Scientist: The target is a polyketide cyclase from Mycobacteriaceae, with this sequence: MRFDAIALAPQNADEFLRTAPLVTHVRRTFAAPADQVWEIVAGSRMWSWLPTVWGSRYPRAIDPAPGVVRDFQMHIFKWLIFAQHERLLEFDPAQMMMSYTATDATLPVFGSWCEHYRVEPENNGHATVDWTLACAPRYLRRIPGIRWGLRPVAAVLQPVFHFGLGGLERDLSRTPRAITAPPREPRTEKDPQ

The starting minibinder is: GEWMTYDETYNDVLTDEEMAAVKALVAARKANGGPDEALDDAIDLEINTIILRGIANKIKRDL

The two are predicted to dock like this:
Amino acid sequence: MRFDAIALAPQNADEFLRTAPLVTHVRRTFAAPADQVWEIVAGSRMWSWLPTVWGSRYPRAIDPAPGVVRDFQMHIFKWLIFAQHERLLEFDPAQMMMSYTATDATLPVFGSWCEHYRVEPENNGHATVDWTLACAPRYLRRIPGIRWGLRPVAAVLQPVFHFGLGGLERDLSRTPRAITAPPREPRTEKDPQ
Amino acid sequence: GEWMTYDETYNDVLTDEEMAAVKALVAARKANGGPDEALDDAIDLEINTIILRGIANKIKRDL
Repeated sequence: MRFDAIALAPQNADEFLRTAPLVTHVRRTFAAPADQVWEIVAGSRMWSWLPTVWGSRYPRAIDPAPGVVRDFQMHIFKWLIFAQHERLLEFDPAQMMMSYTATDATLPVFGSWCEHYRVEPENNGHATVDWTLACAPRYLRRIPGIRWGLRPVAAVLQPVFHFGLGGLERDLSRTPRAITAPPREPRTEKDPQ
Repeated sequence: GEWMTYDETYNDVLTDEEMAAVKALVAARKANGGPDEALDDAIDLEINTIILRGIANKIKRDL
């Protein structure tokens, strides 16, 4: 068995991403086409540039879709030290958007946990990852005013997560043709630039 | 696919004493599986403490 998270219904995910006791929001731009960035974000190698992260394993012969469960795994050296099941809540390759919630893990650390990713093409052929992490920590979620107490934690986590997300660039450089192929054309309308 | 359980995951990491303590807490949680979320949270926190300390101890022993 694994330890269950507190269930997050799919219809409640958008509100949870805004109102959870702990919310971080990271935007980071990469010098690569949005479809290449999206392939990493939605793929099994997301976060695998971190030395403790193996990545996420999808079930055999199942394409990513809402309701699909994948297994996120972390290790130190040869030892698996943490794993969690992640159920996809949204998966939209046309909009380059996905979200998922943790359902259970090898440690009883979660209350509720949800992540949302969006990849936005930029007018210069670059791509921006927009990542939101929302958490209700298992032990703290019932303390009155806990959202105020967690604001300093979120403020510290924000730059750490921004730096950590930047490692995606290393996977872009390891993908054949991702870095050496020039963008054929800007693929996007852009915000004010 | 084949998903590892918590005890399969930590079998090569925790000592037998550490694993026995975790299993006892898991059993106590199941036996007391009532509406007392504060007790469940306290048990889960101790489970986390034992496993995280056990990982740190394994690293100290072997790395």

All structures and binding outcomes here are computed, and none is measured.

What does Y6W/Y10T do to the binder?

Colleague: It is expected to reduce affinity, so the starting design remains the baseline. Trp6 reaches target Asp71 and His85 in a shifted pose, but gives up Tyr6's backbone hydrogen bond to target Met1. Thr10 loses the tyrosine's hydrogen bonds to target Ile81 and Thr106. Either mutation could be responsible.

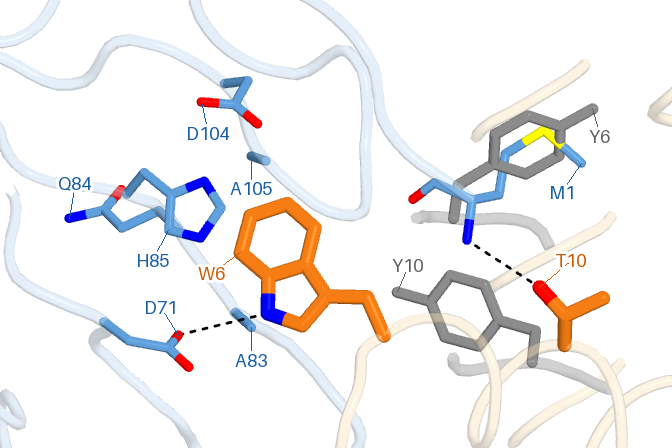
Y6W/Y10T near target Met1, Asp71 and His85, with the old binder laid onto the new pose, old side chains gray, new ones orange and target residues blue. Only one of the repeated predictions is pictured each time, with dashes for its possible hydrogen bonds; the description keeps to bonds found in a majority of the models.

Scientist: What about E2K/N48L?

Colleague: The calculation favors it, and it becomes the baseline. Asn48 hydrogen-bonds to target Pro108 and Tyr139, whereas leucine lies against both and adds Leu107 and Val109. That largely nonpolar patch plausibly suits leucine. Binder position 2 has no lasting contact either way, though its contribution isn't isolated.

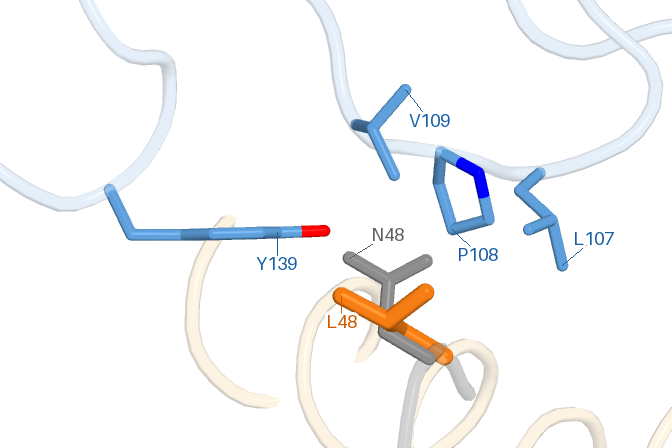
N48L beside target Leu107, Pro108, Val109 and Tyr139.

Scientist: And I51V/D62V?

Colleague: The predicted effect is strongly negative. Val51 still meets target Leu107, and Val62 still meets target Trp79. Binder Trp3 and Met4 change partners, but the contacts don't explain so large a drop.

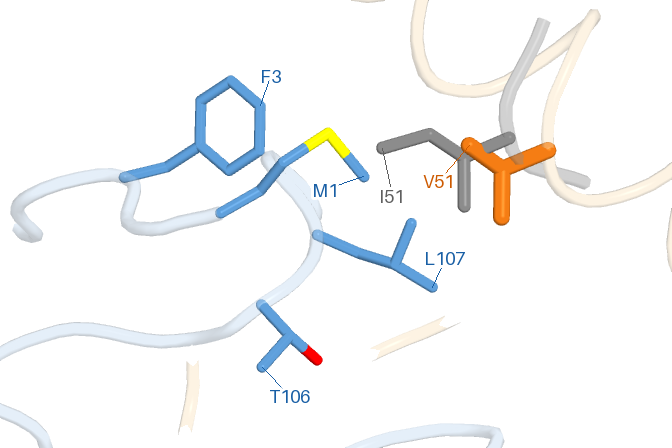
I51V near target Phe3, Thr106 and Leu107.

Scientist: How does T9L/Y10K/L45S fare?

Colleague: It is predicted to destabilize the complex greatly. Leu9 keeps contact with target Thr106, but Lys10 loses the tyrosine's hydrogen bonds, Ser45 only grazes target Tyr139, and the pose moves. Losing the ring at 10 and the leucine at 45 may leave nonpolar surface uncovered.

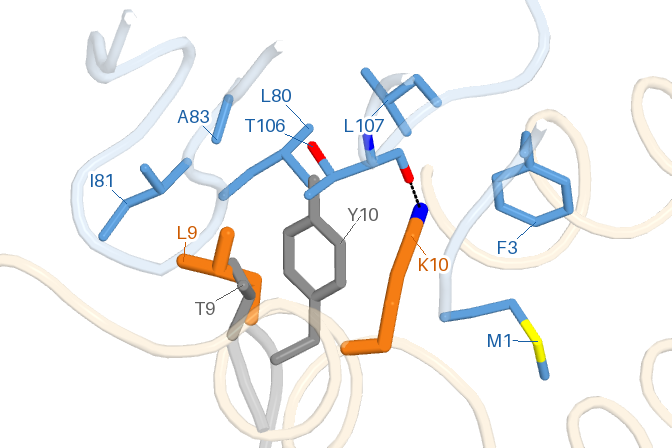
T9L/Y10K near target Leu80, Ile81 and Thr106.

Scientist: What happens with V13W/K58L?

Colleague: This variant is heavily disfavored by the calculation. Both positions still touch target Trp79, and Trp13 adds contact with target Ile81 and a hydrogen bond to the Leu80 backbone. The binder also shifts, so accommodating the bulky ring may cost more than those contacts return.

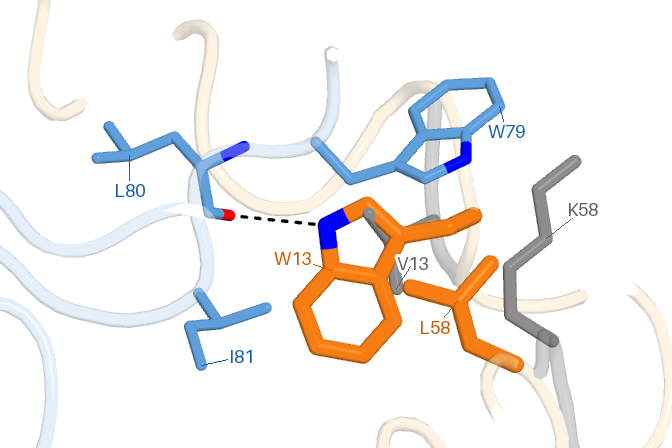
V13W/K58L beside target Trp79, Leu80 and Ile81.

Scientist: And D41E/D44N/I47R?

Colleague: It is expected to reduce affinity sharply. In the baseline, Asp41 pairs with target Arg141 and Arg142, Asp44 pairs with target Arg138, and Ile47 rests on target Phe3 and Pro108. The variant cannot be placed reliably, so its contacts are unknown. Removing an acid and adding arginine near a basic loop is a plausible cause.

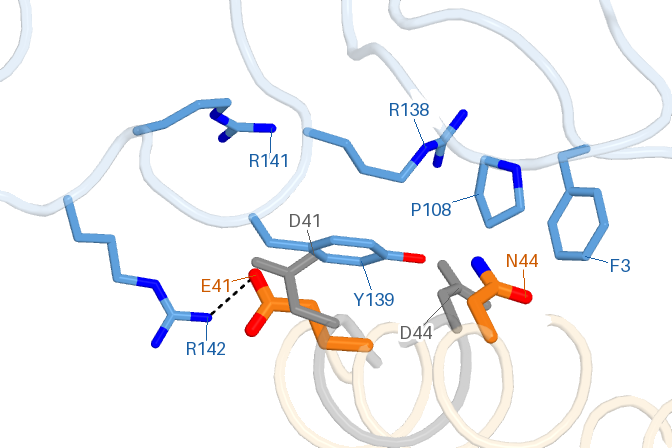
D41E/D44N with target Arg138, Tyr139, Arg141 and Arg142.

Scientist: What does Y6F/T9F/L48D do?

Colleague: It is predicted to stabilize the complex, and all three mutations carry forward. The pose changes, with Phe6 leaving target Met1 and Phe3 for a surface including Ala83, His85 and Ala105. Phe9 puts a ring against target Leu80 and Thr106, where threonine sat. Asp48 loses target Leu107 but hydrogen-bonds to Tyr139. The rings may drive the gain, though neither is tested alone.

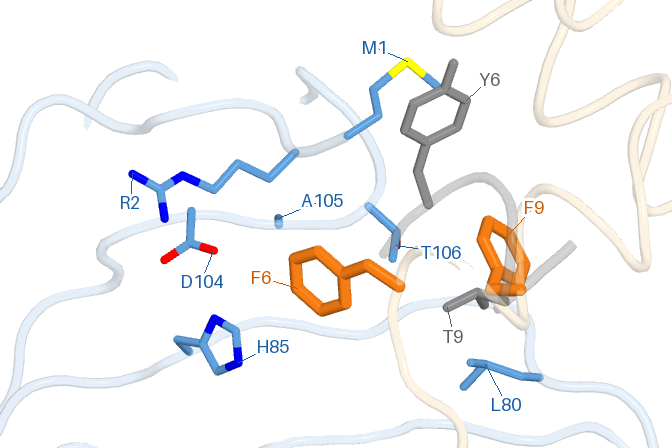
Y6F/T9F near target Leu80, His85, Asp104 and Thr106.

Scientist: How about R29Q/D48E?

Colleague: The predicted effect is neutral, so the baseline stays. Gln29 removes a positive charge near target Arg138 and Arg141, and Glu48 keeps the hydrogen bond to target Tyr139. Any relief of repulsion brings no net benefit.

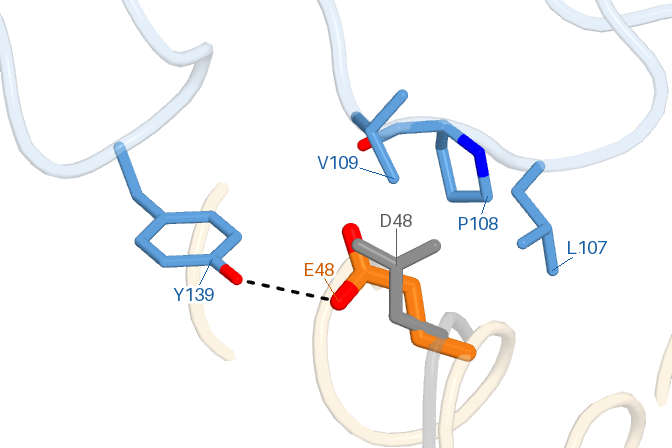
D48E beside target Pro108 and Tyr139.

Scientist: And F9L/I51V?

Colleague: The calculation strongly disfavors it. Leu9 keeps its partners and adds target Ile81 and Phe82 as the binder moves, while Val51 retains target Leu107 but loses Phe3. Both variants containing I51V fall steeply, which suggests isoleucine's extra carbon matters, although the lost ring could too.

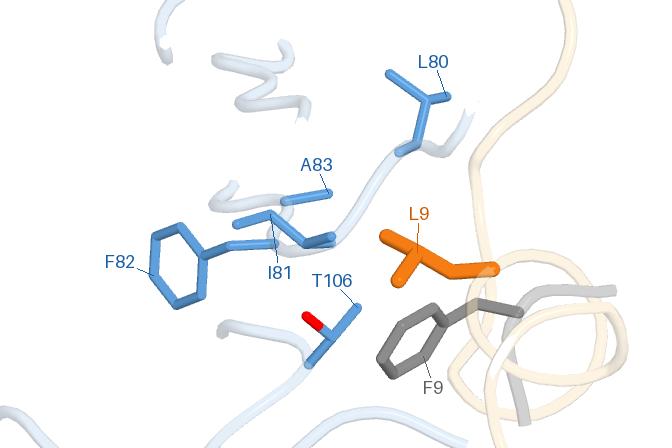
F9L near target Leu80, Ile81, Phe82 and Thr106.

Scientist: What comes of F6Y/D48N/T49I?

Colleague: Affinity is expected to stay about the same, and the mutations aren't kept. Tyr6 occupies the phenylalanine's site and adds hydrogen bonds to target His85 and Asp104. Asn48 bonds to target Pro108 as well as Tyr139, and position 49 makes no stable contact. The new bonds may only repay the cost of taking polar groups out of water.

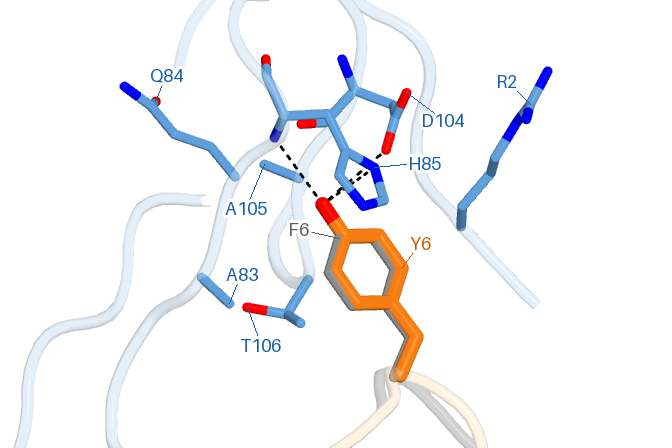
F6Y beside target Ala83, His85 and Asp104.

Scientist: What about D44P/I47A/K58Q?

Colleague: Its predicted effect is negative. Pro44 forfeits the salt bridge to target Arg138, Ala47 no longer reaches target Pro108, and Gln58 stays on target Trp79. New salt bridges elsewhere apparently don't compensate, and proline may also strain the binder's third helix.

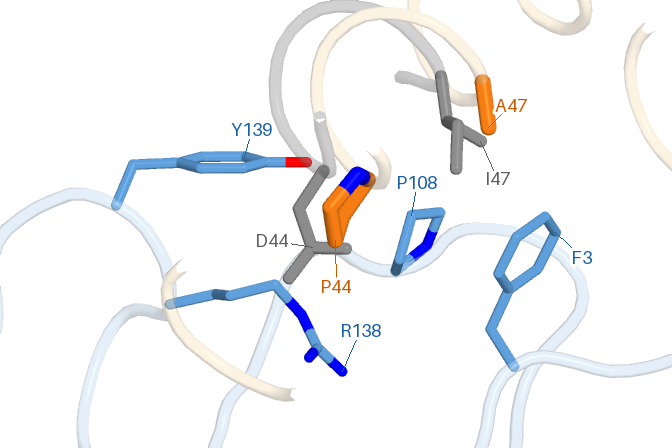
D44P/I47A near target Phe3, Pro108, Arg138 and Tyr139.

Scientist: And D48P/D62A?

Colleague: That pair is predicted to destabilize the complex. Pro48 keeps target Pro108 but loses Val109 and the hydrogen bond to Tyr139. Ala62 loses target Lys78 and the hydrogen bond to Trp79. These losses, or a proline within the helix, could account for it.

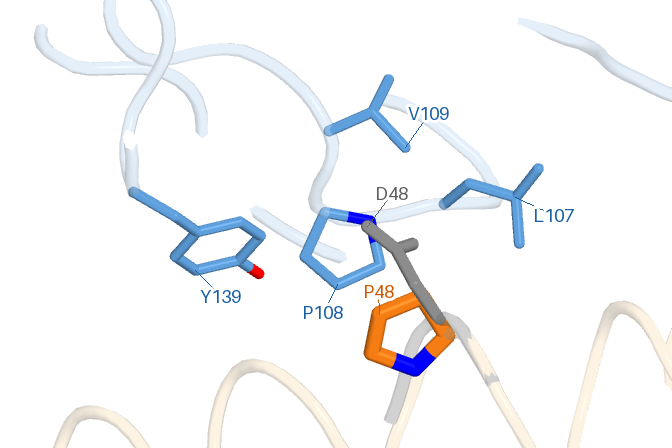
D48P beside target Pro108, Val109 and Tyr139.

Scientist: How does D48L/G54A compare?

Colleague: It is expected to enhance affinity and becomes the baseline. Leu48 trades the hydrogen bond to target Tyr139 for contact with Leu107, keeping Pro108 and Val109. This echoes the earlier gain with leucine. Binder Ala54, like the glycine, has no persistent target contact, but it may steady the helix and share the credit.

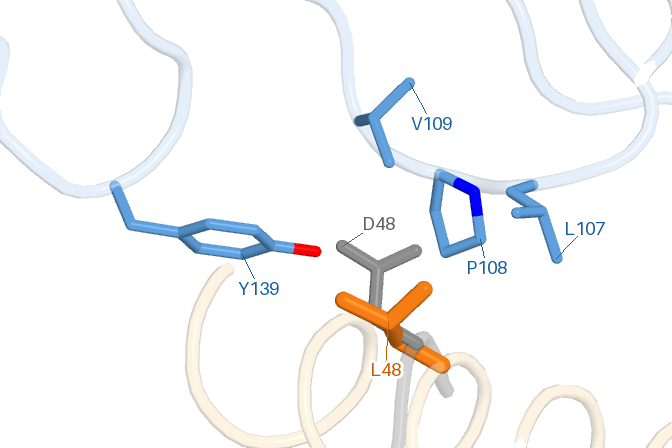
D48L beside target Leu107, Pro108 and Val109.

Scientist: What does D7E/A56P do?

Colleague: The calculation is essentially indifferent, so the baseline holds. Glu7 drops the aspartate's hydrogen bond to the backbone of target Met1, suggesting that bond is dispensable. Binder position 56 doesn't engage the target before or after, and proline seems tolerated there.

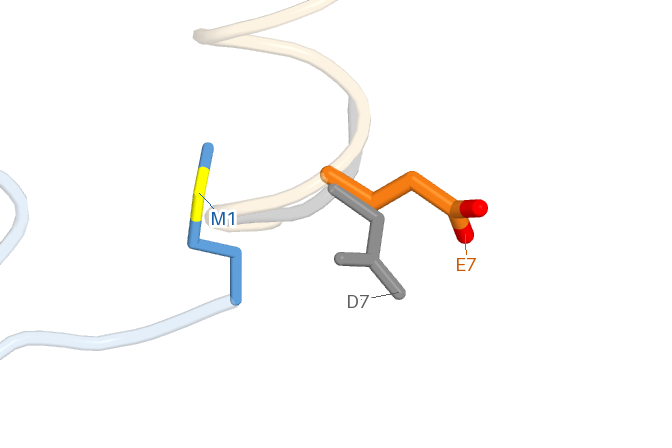
D7E near target Met1.

Scientist: And F9D/D41W?

Colleague: A large reduction in affinity is expected. Asp9 loses target Thr106 and sets a charge against nonpolar Leu80. Trp41 still touches target Tyr139 but cannot form the salt bridges to Arg141 and Arg142. Each mutation looks chemically mismatched to its site.

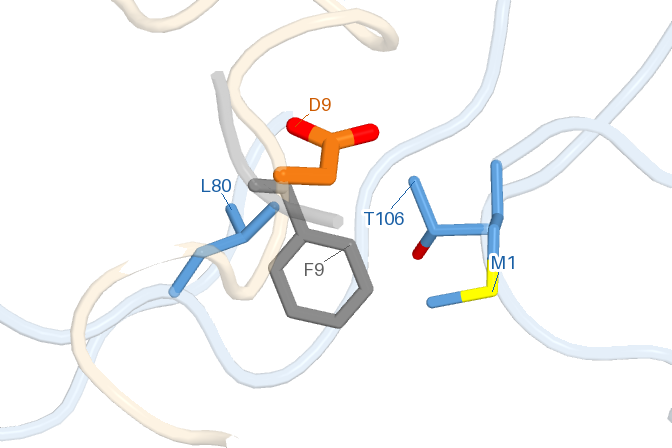
F9D near target Leu80 and Thr106.

Scientist: What about D7N/F9L/I51K?

Colleague: It is predicted to destabilize the complex severely. Asn7 lets go of target Met1, and Leu9 meets the phenylalanine's partners with a smaller surface. Lys51 gains a hydrogen bond to the backbone of target Thr106, but brings a charge beside target Phe3 and Leu107, which is probably costly.

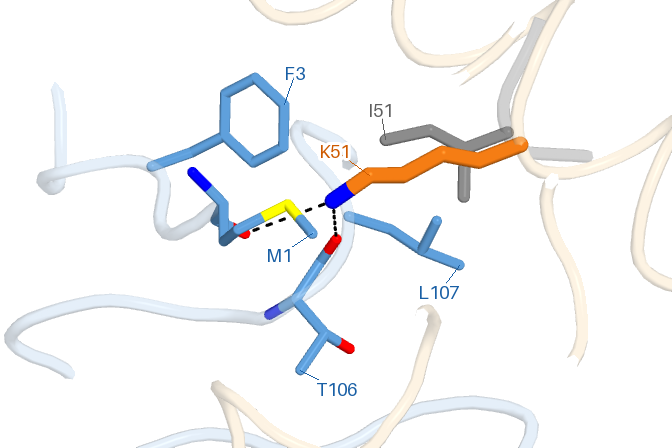
I51K near target Phe3, Thr106 and Leu107.

Scientist: And F6Y/E37D?

Colleague: The predicted effect is negligible, and neither mutation is kept. Tyr6 again hydrogen-bonds to target His85 and Asp104. Asp37 exchanges salt bridges with target Arg141 and Arg142 for a backbone hydrogen bond to Arg142, while binder Asp36 picks up Arg141, perhaps compensating.

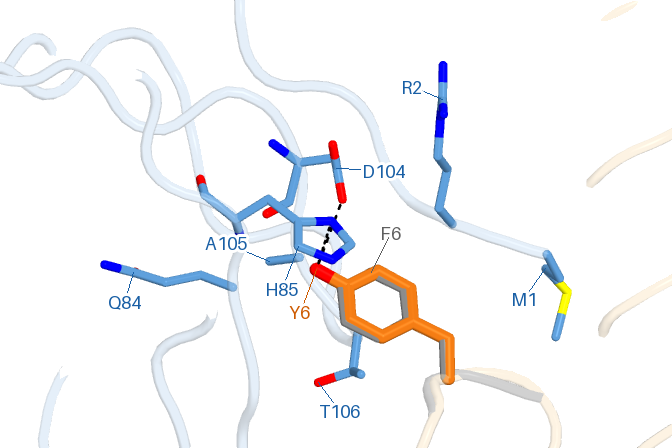
F6Y beside target His85, Asp104 and Thr106.

Scientist: Which design is best overall?

Colleague: The one carrying E2K/Y6F/T9F/N48L/G54A, which the calculation favors over the start by a wide margin: GKWMTFDEFYNDVLTDEEMAAVKALVAARKANGGPDEALDDAIDLEILTIILRAIANKIKRDL

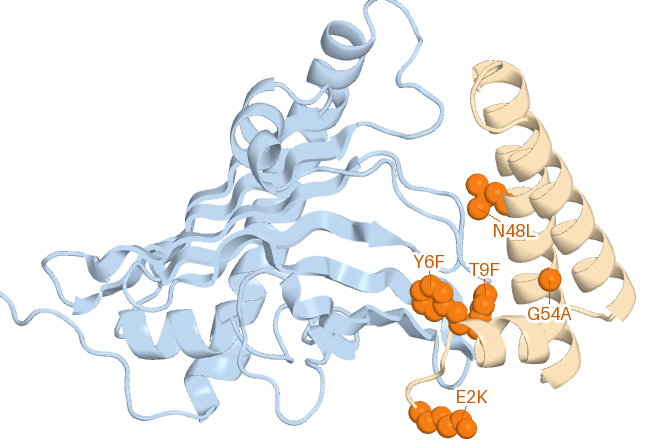
The final complex, with the target pale blue, the binder pale orange and side chains that differ from the start as orange spheres.

Scientist: So what does this target want from a binder?

Colleague: The predictions favor aromatic residues on the first helix: phenylalanine or tyrosine at 6 against target His85 and Asp104, phenylalanine at 9 against target Leu80, and tyrosine at 10 by target Thr106. On the third helix, they favor nonpolar Ile47, Leu48 and Ile51 over target Phe3 and Leu107 to Val109, with acids at 37, 41 and 44 facing target Arg138, Arg141 and Arg142.

They disfavor variants that shrink or charge positions 9, 10, 47 or 51, remove the acids at 41, 44 or 62, put tryptophan at 13, or put proline at 44 or 48. Every variant combines mutations, so these preferences for single positions remain inferences.